Tuning a minibinder against a Pcc1-like subunit of KEOPS

The target is a Pcc1-like subunit from Methanomicrobiales, part of the KEOPS complex, which helps modify transfer RNA.

Target sequence: MKQVRGLIATTHVDAPGVAASLAPDNLTGMTTTADGNLVTTVIESTQLRSVIASVDDYLMNLAIADEAITLPHENQGKSQPKGIKKVQS

The binding site combines the target's first beta strand, from Lys2 to His12, with a neighbouring helical surface running from Leu48 to Thr70. The binder, a 74-residue miniprotein, pairs its first strand with the target's strand and lays its first helix along the helical surface.

Starting binder sequence: MAKLDSETKKIINELKQAAGRLKPKVKDFVKRRPDRIKGMKIKFTVIDKDTGEEVEVEVMEADDPDALEAFAAA

Predicted structure:
Amino acid sequence: MKQVRGLIATTHVDAPGVAASLAPDNLTGMTTTADGNLVTTVIESTQLRSVIASVDDYLMNLAIADEAITLPHENQGKSQPKGIKKVQS
Amino acid sequence: MAKLDSETKKIINELKQAAGRLKPKVKDFVKRRPDRIKGMKIKFTVIDKDTGEEVEVEVMEADDPDALEAFAAA
């Protein structure tokens, strides 16, 4: 029986924060850990396509988590925060 | 030396193709975040559960010596 493992390692200023942001999205066969500045995610499956798809999904989620940790709330979307006050009381 | 069966050879070939598609994405990912991310390594391993044999395909982008050293251990 063949198993495929994907390992993704990245360095981050706040590795524990990034790992915590990713943990709720962990699926069966995914394990994310933080050690120092290193976030490591291991993806395992007997299906090659599942591993490749999960790596692609992980990179997207990683980008989002990295931005959320490093960019607090000041610019989350382009649709809401600007020039909202029209009323003075 | 391990004998690679045709199933393993097919899996390795597909992983090499995936790694080729991932290489520019990894480079761009790291380049866009130079102050936050010093590198990224992606390693695929095909494991024969019956024999314990392993074959690897790797993509890595890192300029930072400490990141390179950490990735070599991972």

All structures here are predicted, and every binding outcome is computed from them rather than measured. Each design mutates the best design so far and is compared with it, beginning with the starting binder.

1. Do M40R and A74E together bring a gain, a loss or no change? A predicted loss. Met40, on the binder's first strand, packs against target Thr10 and Leu59, whereas arginine only grazes Ala9 and Thr10. At the binder's tip, Glu74 gives up alanine's faint contact with target Leu7. A charged side chain probably suits the greasy patch around Leu59 poorly, though either mutation could be responsible. Both are dropped.

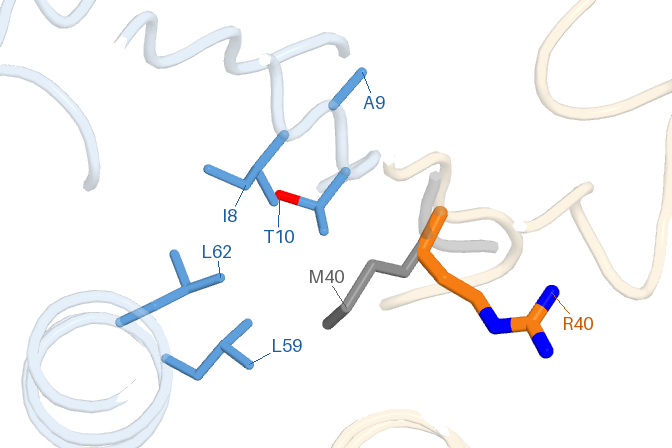
M40R beside target Ile8, Ala9, Thr10, Leu59 and Leu62, with the old side chain gray, the new one orange and target residues blue. Throughout, dashed lines are the polar contacts of just the one model drawn; the text counts only contacts that most of the models share.

2. Is binding lower or higher after L22V? Lower, in the prediction. Leu22 reaches from the binder's first helix to pack on target Val55, while the shorter valine only brushes Val55, Asp56 and Leu59. Valine is hydrophobic too, so the likely problem is reach, perhaps along with its weaker preference for helices. Leucine stays.

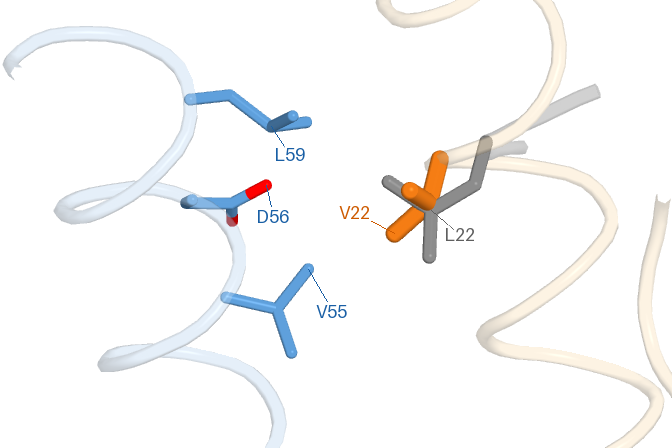
L22V with target Val55, Asp56 and Leu59.

3. Do I47T and D48E improve, impair or maintain binding? They are expected to maintain it. Near the end of the binder's first strand, Thr47 loses isoleucine's packing on target Arg5 but keeps the backbone hydrogen bond to Gln3. Glu48 preserves the salt bridge to target Lys2 and trades packing there for a hydrogen bond to the Met1 backbone. The surviving strand pairing and charge may explain the tie. Neither mutation is kept.

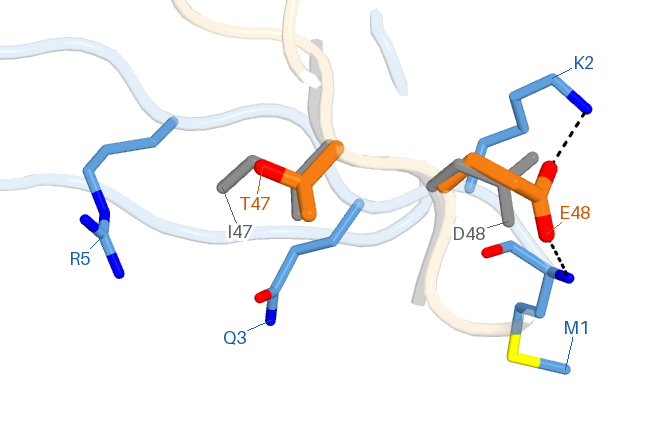
I47T and D48E with target Met1, Lys2, Gln3 and Arg5.

4. Gain, loss or no change from R21H with R36Q? No predicted change. Binder helix position 21 is marginal to the interface with either side chain. In the following loop, Gln36 loses arginine's salt bridge to target Asp66, but still packs on Asp66 and Thr70 and adds a backbone hydrogen bond with Val13. The exchange seems about even, and the starting binder remains the best design so far.

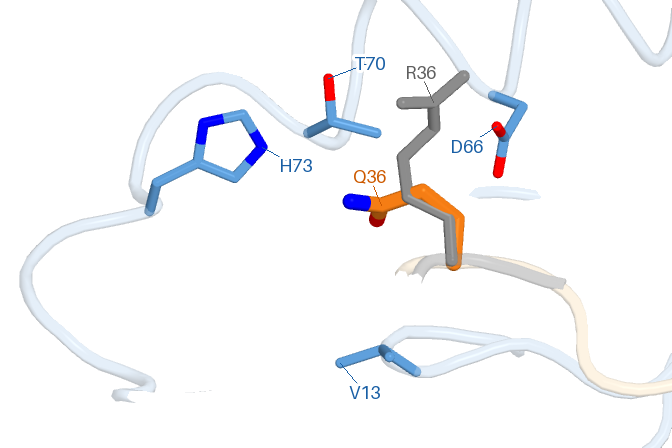
R36Q with target Val13, Asp66, Thr70 and His73, the old binder laid onto the new pose.

5. Is binding lower or higher with G39F and D48F? Neither; it is modelled as essentially the same. On the binder's strand, Phe39 keeps glycine's backbone bonds to target Thr11 and adds packing on target Ala9 and Leu38. Phe48 still lies against target Lys2 but cannot form a salt bridge, and the one from binder Asp5 disappears too. New packing may offset lost charge pairing, or both may matter little. The pair is left behind.

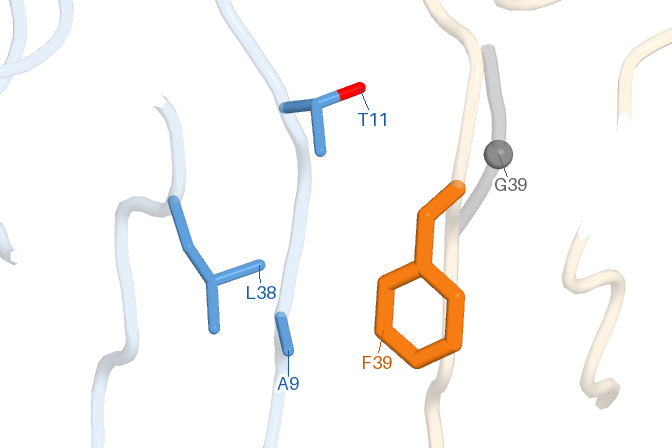
G39F with target Ala9, Thr11 and Leu38.

6. Would D35S and F44Y improve, impair or maintain binding? They likely maintain it, going by the model. Binder loop position 35 only skims target Val13, before and after. On the strand, Tyr44 packs on target Val51 and Val55 just as phenylalanine does, suggesting that the ring does the work and the added hydroxyl is tolerated. Neither is adopted.

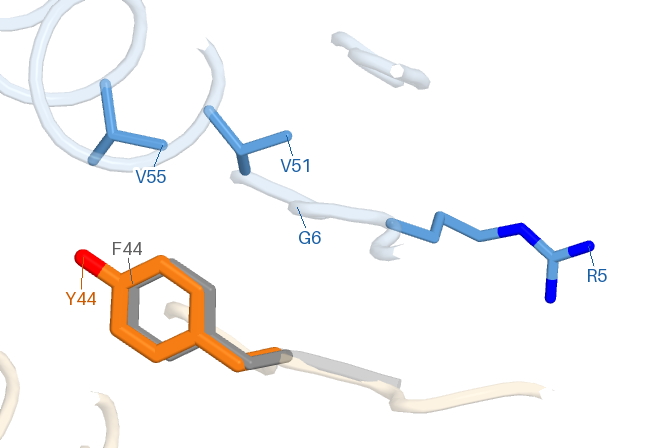
F44Y with target Arg5, Gly6, Val51 and Val55.

7. Is the result of R33Q and D48M a gain, a loss or no change? No change is predicted. Arg33, at the end of the binder's first helix, forms salt bridges with target Asp66 and Glu67, while glutamine hardly reaches Asp66. Met48 gives up aspartate's bridge to target Lys2. These charge pairs seem dispensable, although a new one between binder Arg21 and target Asp56 may compensate. The starting binder stands.

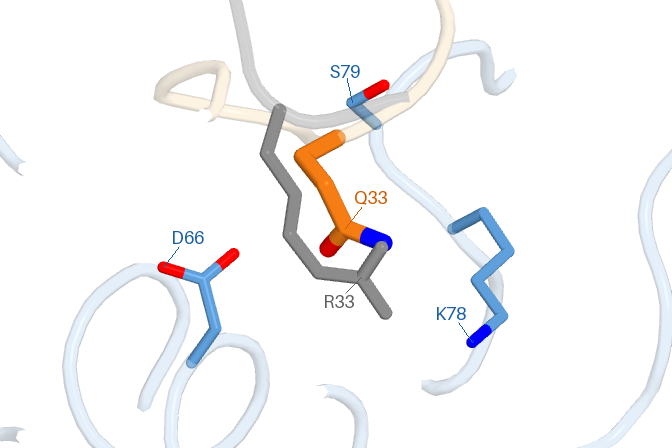
R33Q with target Asp66, Lys78 and Ser79, the old binder laid onto the new pose.

8. Does binding come out lower or higher after I11M and I37L? Higher, as computed. Met11, in the binder's first helix, packs on target Lys2 and Leu48 as isoleucine does. In the loop, Leu37 rests on target Thr10, where isoleucine rests on His12. Flexible methionine may fit its partners more closely, or leucine may seat the loop better, but the credit cannot be divided. Both are carried forward in the new best design so far.

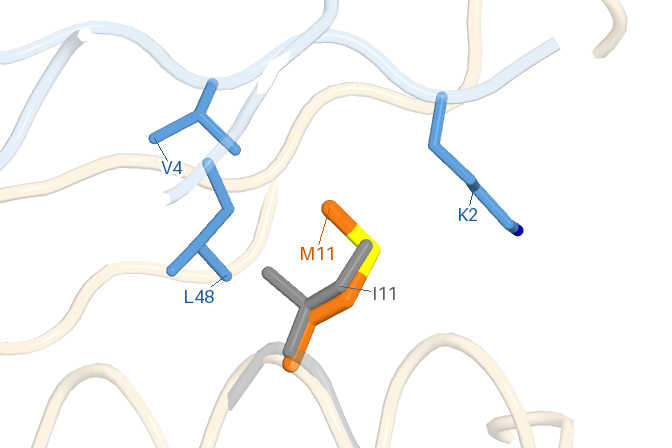
I11M with target Lys2, Val4 and Leu48.

9. Does E7Q improve, impair or maintain binding? It is predicted to maintain it. Early in the binder's first helix, glutamate and glutamine both pack against target Lys2. They have nearly the same shape, so this contact seems to rely little on the negative charge. Glu7 is retained.

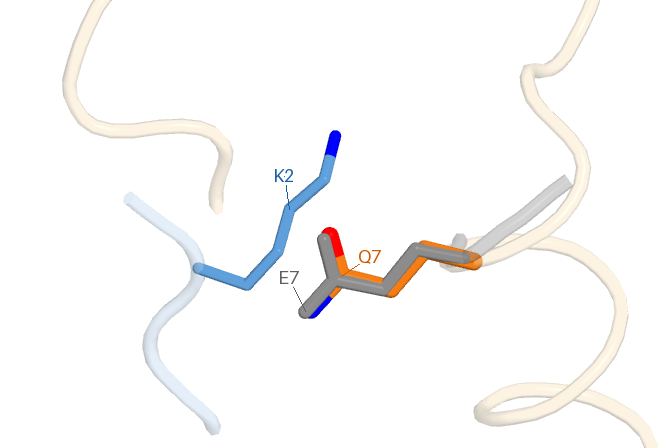
E7Q with target Lys2.

10. Gain, loss or no change from I42L? No change in predicted binding. Leucine at this binder strand position keeps the packing on target Ile8 and also reaches Val55, while binder Leu22 loses its contact with Val55. Either hydrophobic isomer apparently fills the space well enough, and Ile42 stays.

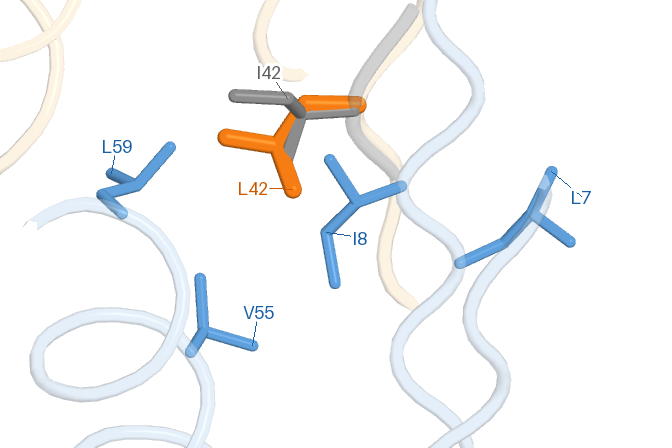
I42L with target Leu7, Ile8, Val55 and Leu59.

11. Is binding lower or higher after K41G and K49P? The prediction is lower. Gly41 keeps the binder strand's backbone pairing with target Ala9 but loses lysine's packing on Leu7. Just beyond the strand, Pro49 still touches target Met1, yet loses the backbone hydrogen bond to it and the packing on Gln3. Glycine tends to loosen strands and proline has no amide hydrogen to donate, so either could weaken the pairing. Both are discarded.

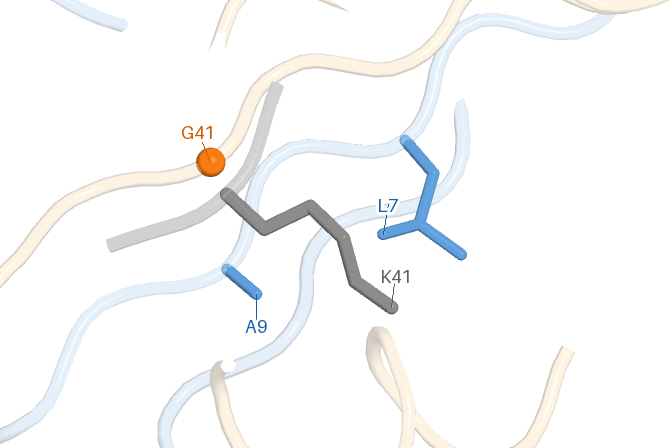
K41G with target Leu7 and Ala9.

12. Will R33S improve, impair or maintain binding? It likely improves it, according to the model. Binder Arg33 has salt bridges to target Asp66 and Glu67, plus contacts with Ala63. Serine replaces all this with a hydrogen bond to Asp66, and binder Phe29 now packs on Asp66 too. Since glutamine brought no gain in design 7, alongside D48M, small size may be what helps, perhaps by letting the helix end settle. Ser33 joins the best design so far.

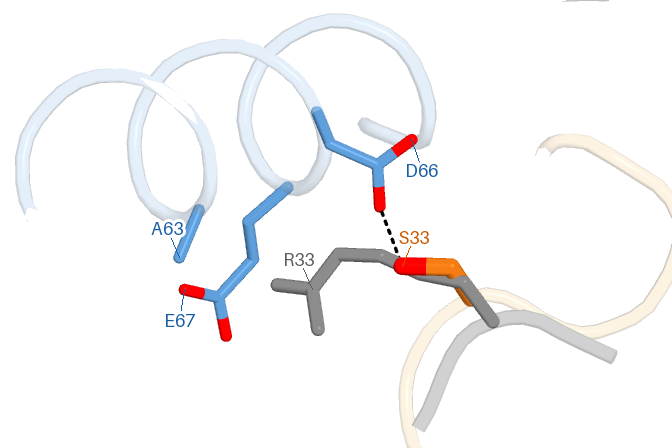
R33S with target Ala63, Asp66 and Glu67.

13. Do P34K and K38T give a gain, a loss or no change? A computed gain. Binder loop position 34 has no lasting target contact with either residue. At the start of the strand, Thr38 keeps the backbone pairing with target Thr11 and swaps lysine's packing on Thr11 and Val13 for hydrogen bonds to Thr11's side chain and backbone. Threonine also favors strands, making it a plausible cause, though removing proline could help the loop. Both are carried forward.

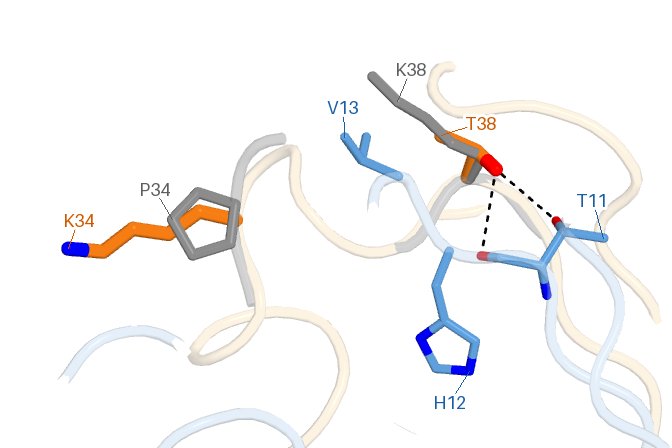
K38T and P34K with target Thr11, His12 and Val13.

14. Is binding lower or higher with E54T? Neither; the prediction is essentially unchanged. Glu54, on the binder's second strand, makes only glancing contact with target Arg5, and threonine has no stable partner on the target. Binder Ser33 also loses its hydrogen bond to target Asp66, hinting that this bond alone does not explain serine's benefit. Glu54 remains.

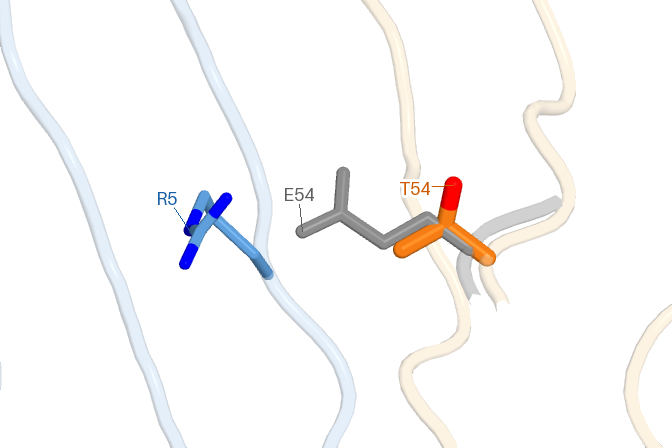
E54T with target Arg5.

15. Does F44L improve, impair or maintain binding? It is expected to impair it. Binder Phe44 packs on target Val51, Ile52 and Val55, whereas leucine loses Val51 and only brushes Arg5, Gly6, Ile52 and Val55. With tyrosine tolerated in design 6, the inference is that this hydrophobic hollow needs the bulk of an aromatic ring. Phenylalanine stays.

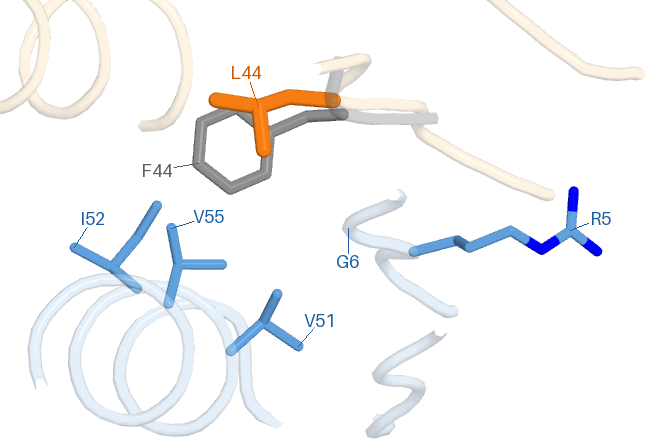
F44L with target Arg5, Gly6, Val51, Ile52 and Val55.

16. Gain, loss or no change from E54D? No change is computed. Aspartate keeps the negative charge on the binder's second strand, but is shorter and makes no persistent contact with target Arg5. As with threonine, losing so faint a contact seems to cost nothing, and the mutation is not kept.

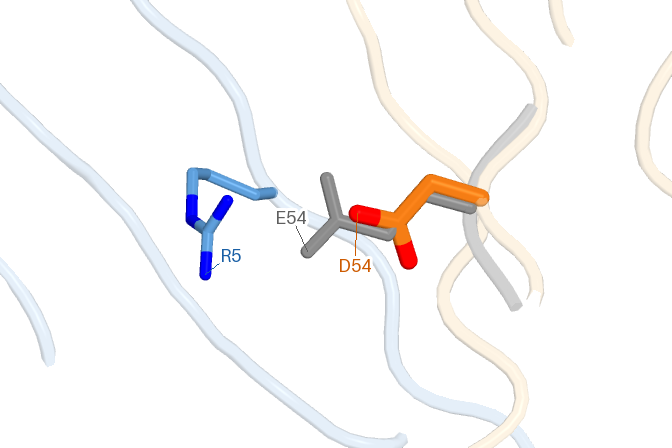
E54D with target Arg5.

17. Is binding lower or higher after E7A and G39H? Lower, by prediction. Ala7 removes the binder helix's packing from this position onto target Lys2, which glutamine preserved. On the strand, His39 keeps the backbone bonds to target Thr11 and adds packing there, while binder Phe29 and Ser33 lose their contacts with target Asp66. Phenylalanine was tolerated at 39 in design 5, so bulk alone is an unlikely explanation, and the contacts cannot tell which mutation is responsible. Both are dropped.

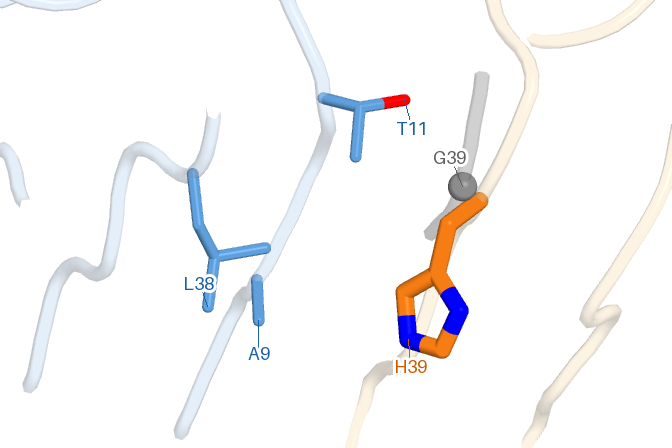
G39H with target Ala9, Thr11 and Leu38.

The best design overall is design 13, which carries I11M, R33S, P34K, I37L and K38T. Its predicted binding is far better than that of the starting binder, and its interface is modelled with confidence.

Final binder sequence: MAKLDSETKKMINELKQAAGRLKPKVKDFVKRSKDRLTGMKIKFTVIDKDTGEEVEVEVMEADDPDALEAFAAA

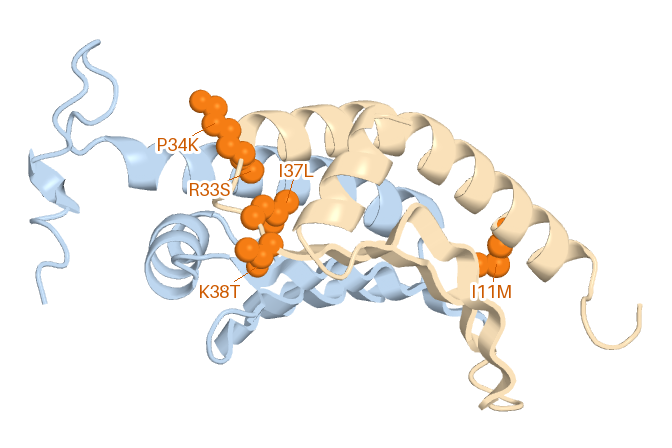
The whole final complex, with the target pale blue, the binder pale orange and side chains that differ from the start as orange spheres.

So what does this target want from a binder? The predictions favor an unbroken strand pairing, with the binder's backbone from Arg36 to Lys49 making hydrogen bonds along the target from Val13 back to Met1. Threonine suits binder position 38, opposite target Thr11, and glycine at 41 combined with proline at 49 is best avoided.

They also favor hydrophobic side chains large enough to reach the target's helix and strand. That means an aromatic ring at binder position 44 against target Val51, Ile52 and Val55, leucine rather than valine at 22, and isoleucine or leucine at 42. Methionine looks safer than arginine at 40, though that comparison involves a second mutation. Met11 and Leu37 help as a pair, while the untested Leu15 and Phe29 supply further packing from the binder's helix.

Charge at the rim appears to matter less. The predictions prefer a small serine to a salt-bridging arginine at binder position 33, and tolerate neutral residues at 36, 48 and 54. At position 7, glutamate or glutamine keeps the contact with target Lys2 that alanine loses. Overall, they favor protecting the backbone pairing and hydrophobic packing over collecting salt bridges.